# Nanobody variants against a GNAT family N-acetyltransferase

Target sequence: MAGENASGSGRDERDGDNRASDERDGPDPRVRPGRTADADRIRELQSHLRQPSPDLLEYGLAVGAAQVSVADGRVVGYLLPVDAPNRPGVHVAELVVAPAFRREGRARGLLRAAIADADGPVTLQAHPDNDAALALYESLGFEVVERRPDAYADGDALVLRLG

Starting nanobody: EVQLVESGGGLVQAGGSLGLSCSASGLLIFIYDMGWYRQAPGKQREFVARISSSGSVTYADTVKGRFTISRDNAKNTVYLQMNSLKPEDTAVYYCSSEDFGSEEYWGQGTLVTVSS

The site comprised a target helix bearing Asp55, Leu56 and Tyr59, strands bearing Val82, His91, Glu146 and Arg148, and nearby loops. Nothing here was made or assayed, so all structures and binding effects are predictions. Residues are numbered sequentially along each chain, not by an antibody scheme. Each trial modified the best design so far, called the parent.

## Trial 1

The binder received leucine in place of Gly26 and alanine in place of Ile31, both in CDR1. The starting design had no dependable pose, so its contacts were unknown. Predicted affinity decreased. The variant also lacked a settled pose, leaving the result unexplained.

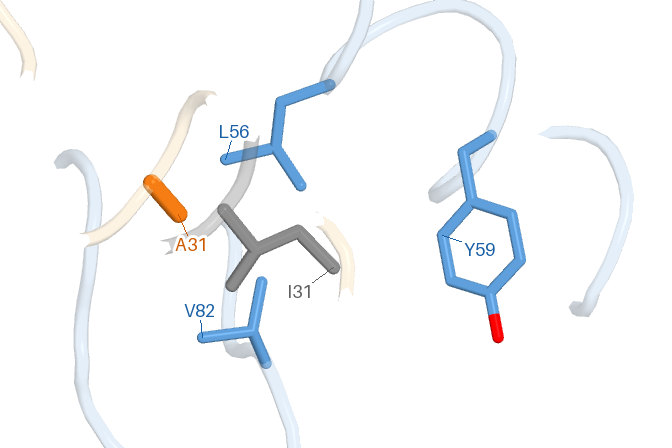
Alanine in place of Ile31 near target Leu56, Tyr59 and Val82, with the old side chain gray, the new one orange and target residues blue. Throughout, dashed lines are the polar contacts of just the one model drawn; some don't hold up in repeat predictions, and the text doesn't count them.

## Trial 2

Threonine was tried in place of Phe100, a CDR3 residue with no assignable partners. The calculation disfavored it. Losing an aromatic ring may have cost useful nonpolar surface, but there was no reliable pose to check.

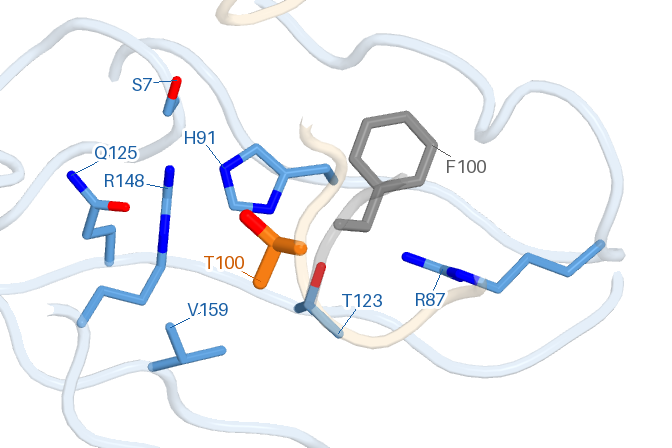
Threonine in place of Phe100, with target His91, Arg148 and Val159.

## Trial 3

CDR1 took phenylalanine in place of Leu28, leucine in place of Ile29 and serine in place of Asp33, while CDR3 took serine in place of Phe100. Their original contacts were unknown. Predicted affinity was lower, and with the pose still uncertain, no single replacement could be blamed.

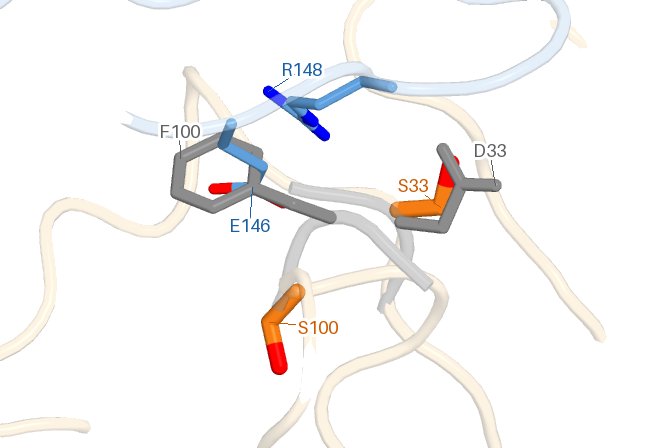
Serines in place of Phe100 and Asp33, with target Glu146 and Arg148.

## Trial 4

Threonine went in place of Ser54 in CDR2, and glycine in place of Ser102 in CDR3. Neither serine had a known partner. Predicted affinity rose, and the variant became the parent.

A defined pose emerged, with Thr54 hydrogen-bonded to the backbone of target Ala151 and Gly102 grazing target Arg87. Glycine may have let CDR3 bend to fit, though the two effects were not separated.

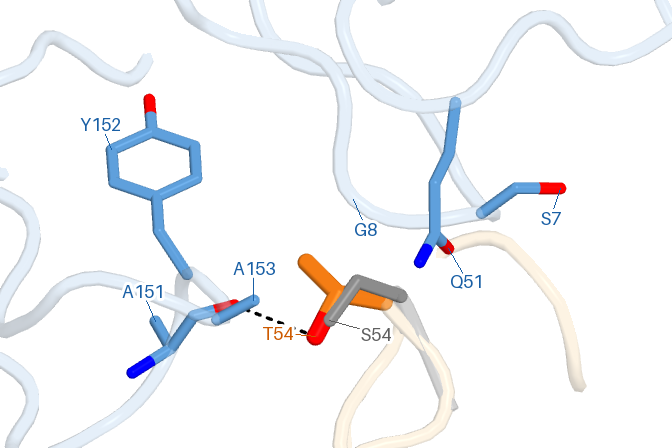
Threonine in place of Ser54, with target Gln51, Ala151 and Tyr152.

## Trial 5

This trial combined glutamate in place of Asp99 with serine in place of Gly102. Asp99 had rested on target Pro85, formed a salt bridge with target Arg87 and made a backbone hydrogen bond to target Arg148; Gly102 had only brushed Arg87.

The variant was predicted to bind worse and had no dependable pose. Either the longer acid or the loss of glycine's flexibility could have disturbed CDR3.

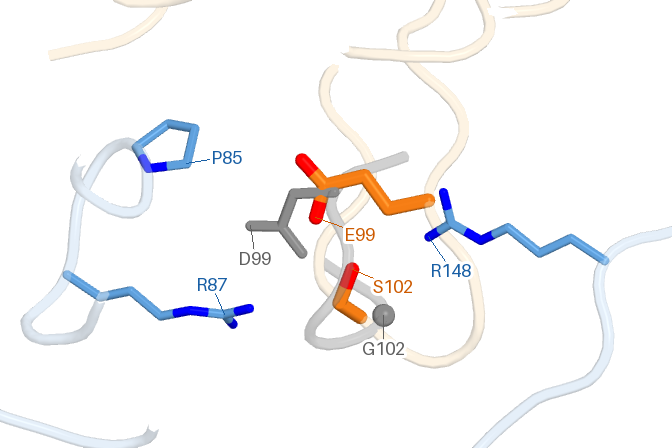
Glutamate in place of Asp99 and serine in place of Gly102, with target Pro85, Arg87 and Arg148.

## Trial 6

CDR3 received phenylalanine in place of Gly101, which had scarcely reached target Arg87. Predicted affinity increased, and the replacement was kept.

Phe101 packed against target Ala84, Arg87, Gly89, Val90, His91, Pro121 and Thr123, with a backbone hydrogen bond to Arg87. The ring probably filled a largely uncharged hollow that glycine had left empty. Binder Asp33 also gained a salt bridge to target Arg148, while binder Asp99 lost its bridge to Arg87.

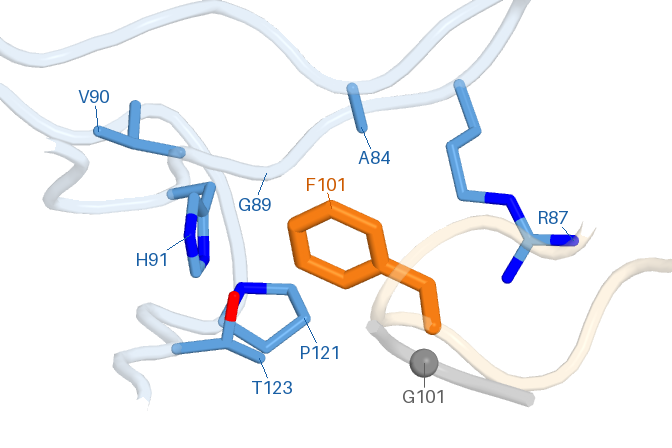
Phenylalanine in place of Gly101, with target Ala84, His91, Pro121 and Thr123.

## Trial 7

Aspartate was put in place of Ser56 in CDR2, which had hydrogen-bonded to the backbone of target Tyr152 and Ala153. Predicted affinity fell.

Asp56 packed on Ala153 and kept only that backbone bond. Binder Asp33 and Glu98 both lost salt bridges to target Arg148, and Phe101 left target His91, suggesting that the cost was spread across the interface.

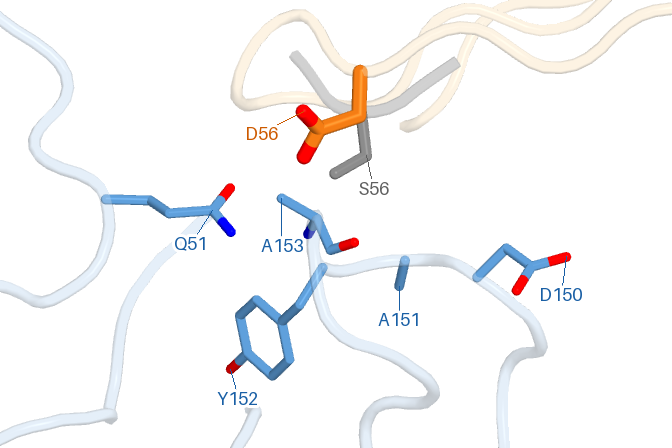
Aspartate in place of Ser56, with target Gln51, Tyr152 and Ala153.

## Trial 8

The binder received alanine in place of Ile31, aspartate in place of Ser56, lysine in place of Glu98 and glutamine in place of Glu103. Ile31 had touched target Val82, and Ser56 the backbone of target Tyr152 and Ala153. In CDR3, Glu98 had paired with target Arg148 while lying near the like-charged target Glu146, and Glu103 had paired with target Arg87.

The calculation favored this combination, and all four replacements were carried forward. Lys98 swapped partners, bridging to Glu146 and packing on Arg148 despite their shared charge. Gln103 only skimmed Arg87, which regained its bridge to binder Asp99. Ala31 still touched Val82. Asp56 packed on Tyr152 and Ala153 and hydrogen-bonded to target Gln51 and the Ala153 backbone. Since Asp56 alone had been disfavored, the gain presumably depended on the other replacements.

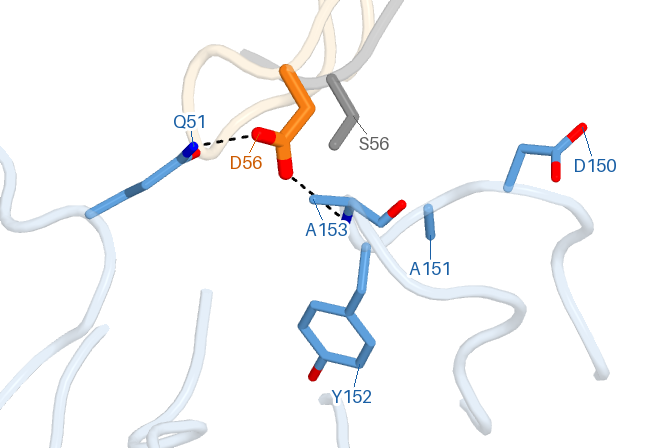
Aspartate in place of Ser56, with target Gln51, Asp150, Tyr152 and Ala153.

## Trial 9

Leucine was introduced in place of Arg50 in CDR2, with isoleucine in place of Asp99. Arg50 had lightly touched target Pro149 and Asp150, whereas Asp99 had engaged target Pro85, Arg87 and Arg148.

Predicted affinity fell sharply, and no reliable pose remained. Isoleucine could not pair with Arg87, a plausible cost, but losing Arg50 may also have mattered.

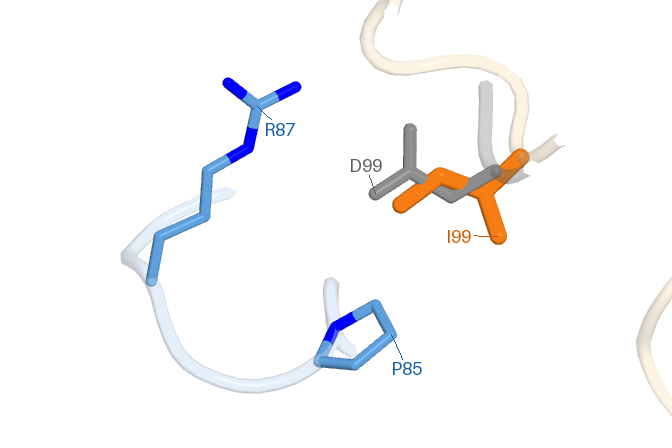
Isoleucine in place of Asp99, with target Pro85 and Arg87.

## Trial 10

CDR1 took arginine in place of Tyr32, which had lain against target Pro85 and hydrogen-bonded to the backbone of target Asp83. Predicted affinity was lower.

Arg32 kept the proline contact without the hydrogen bond. That loss need not have been the cause, as a long, charged side chain may simply have suited this fairly nonpolar patch poorly.

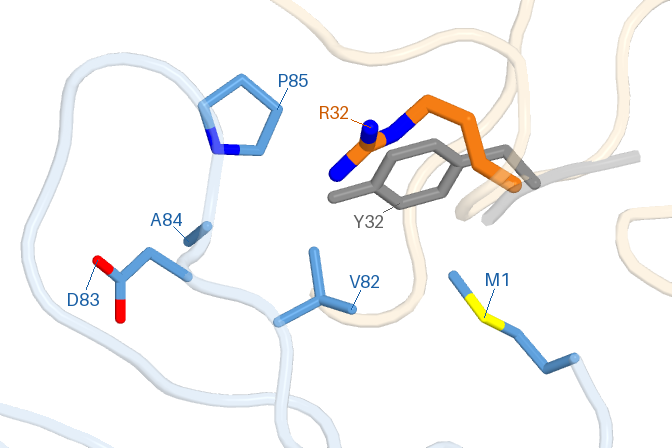
Arginine in place of Tyr32, with target Val82, Asp83 and Pro85.

## Trial 11

This variant carried tyrosine in place of Phe30, serine in place of Asp56, valine in place of Phe101 and arginine in place of Tyr105. Phe30 had packed on target Asp55 and Leu56, and Asp56 had contacted target Gln51, Tyr152 and Ala153. Phe101 had occupied the hollow by target His91, and Tyr105 had grazed target Pro85.

The design was predicted to bind much worse, and its pose became uncertain. Valine was probably too small for the hollow, although the other replacements could have contributed.

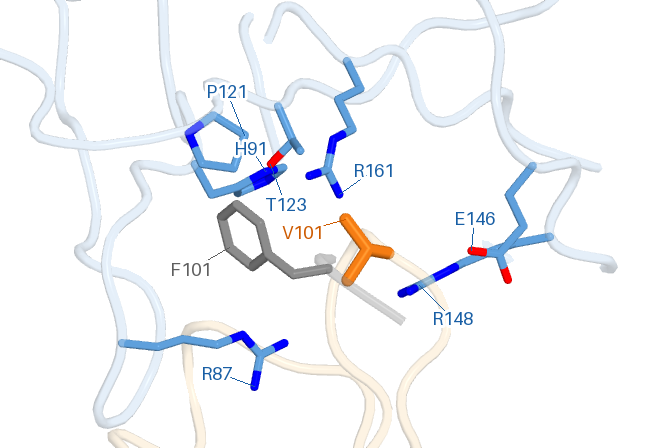
Valine in place of Phe101, with target His91, Pro121 and Thr123.

## Trial 12

Valine went in place of Phe30, and serine in place of Thr54. Phe30 had rested on target Asp55 and Leu56, and Thr54 by now on target Met1. Predicted affinity was essentially unchanged, so the parent stayed.

Val30 kept both helix contacts, suggesting that a smaller nonpolar group sufficed there. Ser54 touched target Gln51, and binder Asp56 lost contact with target Ala153.

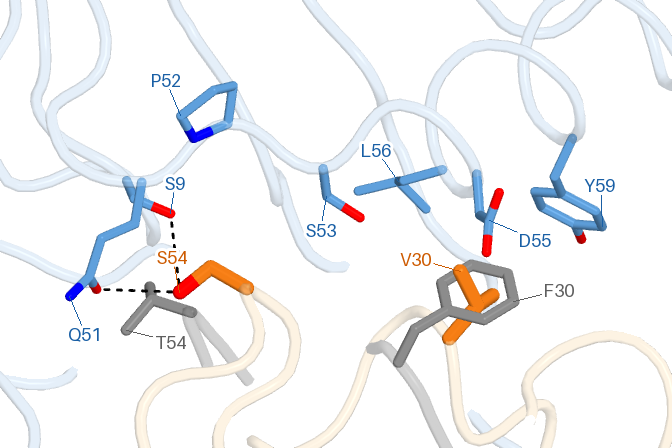
Serine in place of Thr54 and valine in place of Phe30, with target Gln51, Asp55 and Leu56.

## Trial 13

CDR2 received isoleucine in place of Ser52 and serine in place of Thr54. Ser52 had just reached target Ala151, and Thr54 had packed on target Met1. Predicted affinity was higher, and both replacements entered the parent.

Ile52 and Ser54 packed on target Gln51. Binder Ser53 gained hydrogen bonds to target Ser53, and framework Arg71 formed a salt bridge with target Asp55, while binder Asp56 released target Ala153. Ser54 had brought no gain alongside Val30, so the added nonpolar bulk of Ile52 was the likelier cause, though it was not tested alone.

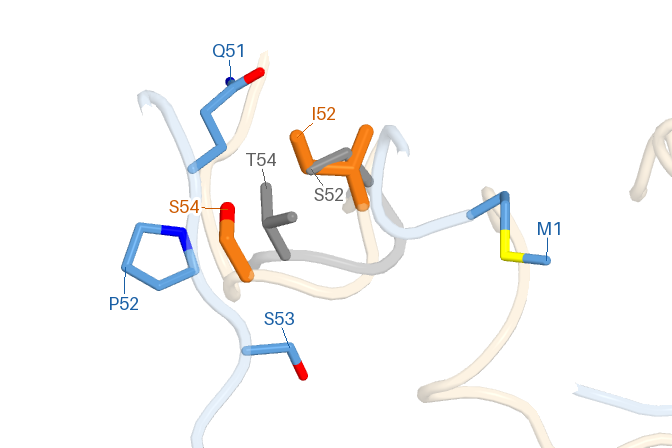
Serine in place of Thr54 and isoleucine in place of Ser52, with target Met1, Gln51 and Ser53.

## Trial 14

CDR1 took alanine in place of Tyr32 and glutamate in place of Asp33. Both original residues had touched target Met1, and Tyr32 had also contacted target Val82, Pro85 and the Asp83 backbone. Predicted affinity held about level, and the parent was retained.

Neither new residue made a lasting contact, and binder Lys98 lost target Glu146 and Arg148. Binder Phe100 may have compensated by gaining packing on target Val82 and Ala93 and a backbone hydrogen bond to Arg148.

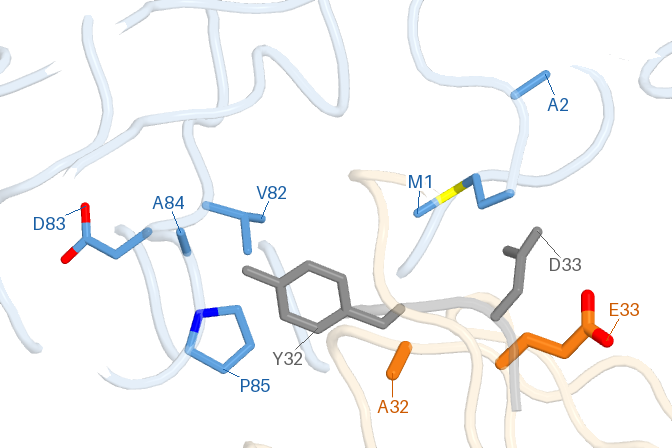
Alanine in place of Tyr32 and glutamate in place of Asp33, with target Met1, Val82, Asp83 and Pro85.

## Trial 15

Glutamate was tried alone in place of Asp33, which had packed on target Met1. The calculation showed no real preference, and the replacement was not kept. Glu33 found no steady partner, implying that this contact with the target's N-terminus was worth little.

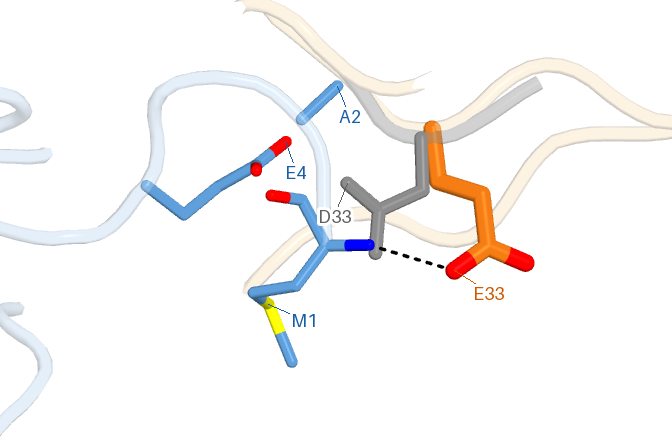
Glutamate in place of Asp33, with target Met1, Ala2 and Glu4.

## Trial 16

Glutamate in place of Asp33 was paired with histidine in place of Phe101. Asp33 had touched target Met1, and Phe101 target Ala84, Gly89, Val90, His91, Pro121 and Thr123. Predicted affinity decreased.

Glu33 again had no stable contact, His101 reached only Pro121 and Thr123, and binder Phe100 lost target Val159. Because Glu33 alone had been neutral, histidine was probably responsible, its smaller, more polar ring filling the hollow less well.

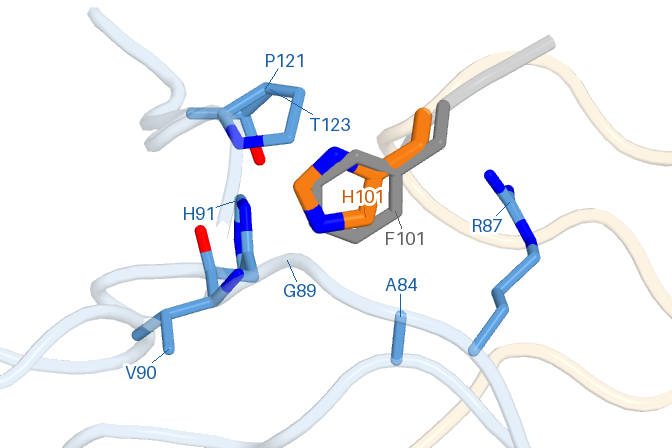
Histidine in place of Phe101, with target Ala84, His91, Pro121 and Thr123.

## Trial 17

The binder took proline in place of Ala31, phenylalanine in place of Tyr32, valine in place of Phe100 and lysine in place of Tyr105. On the target, Ala31 had touched Val82; Tyr32 had contacted Met1, Val82, Asp83 and Pro85; Phe100 had packed on Met1, His91, Arg148 and Val159; and Tyr105 had rested on Pro85.

Predicted affinity dropped steeply, and no trustworthy pose was found. Shrinking Phe100 or constraining CDR1 with proline might explain this, but neither effect was isolated.

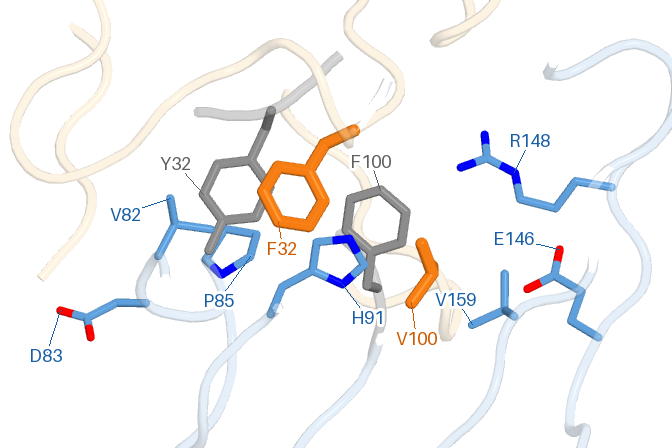
Valine in place of Phe100 and phenylalanine in place of Tyr32, with target Val82, Pro85, His91 and Val159.

## The best design and what the predictions favor

The best design came from trial 13: EVQLVESGGGLVQAGGSLGLSCSASGLLIFAYDMGWYRQAPGKQREFVARIISSGDVTYADTVKGRFTISRDNAKNTVYLQMNSLKPEDTAVYYCSSKDFFGQEYWGQGTLVTVSS

It differed from the start at Ala31, Ile52, Asp56, Lys98, Phe101, Gly102 and Gln103. It was predicted to bind far better, with moderate confidence in the modelled interface.

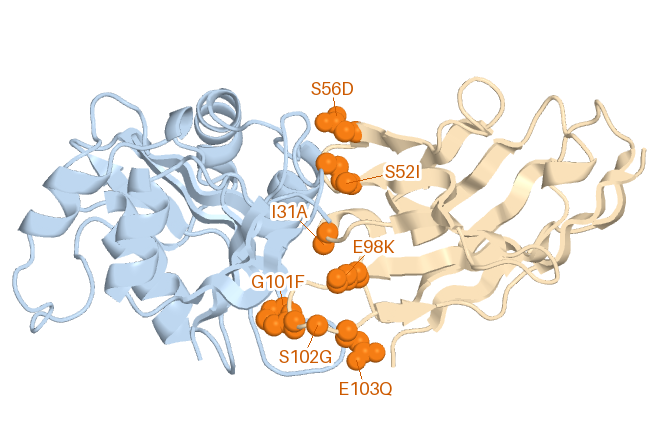
The final complex, with the target pale blue, the binder pale orange and side chains differing from the start as orange spheres.

The predictions most clearly favored a large, nonpolar ring at binder position 101, filling the hollow around target Ala84, His91, Pro121 and Thr123. They also supported an aromatic at 100 against target His91, Arg148 and Val159. Evidence from combined replacements pointed to a short acid at 99 facing target Arg87, glycine at 102, and lysine at 98 facing target Glu146, although the salt bridges were not indispensable.

Outside CDR3, the favored design set a nonpolar side chain at 52 against target Gln51. Binder Leu28 and Phe30 covered the target helix, while framework Arg71 and Asn73 engaged target Asp55. Positions 30, 32 and 33 tolerated some change.

The calculations argued against small or polar residues at 100 and 101, arginine at 32, and aspartate at 56 without accompanying replacements. Both variants that replaced Asp99 were also disfavored, though each carried a second change.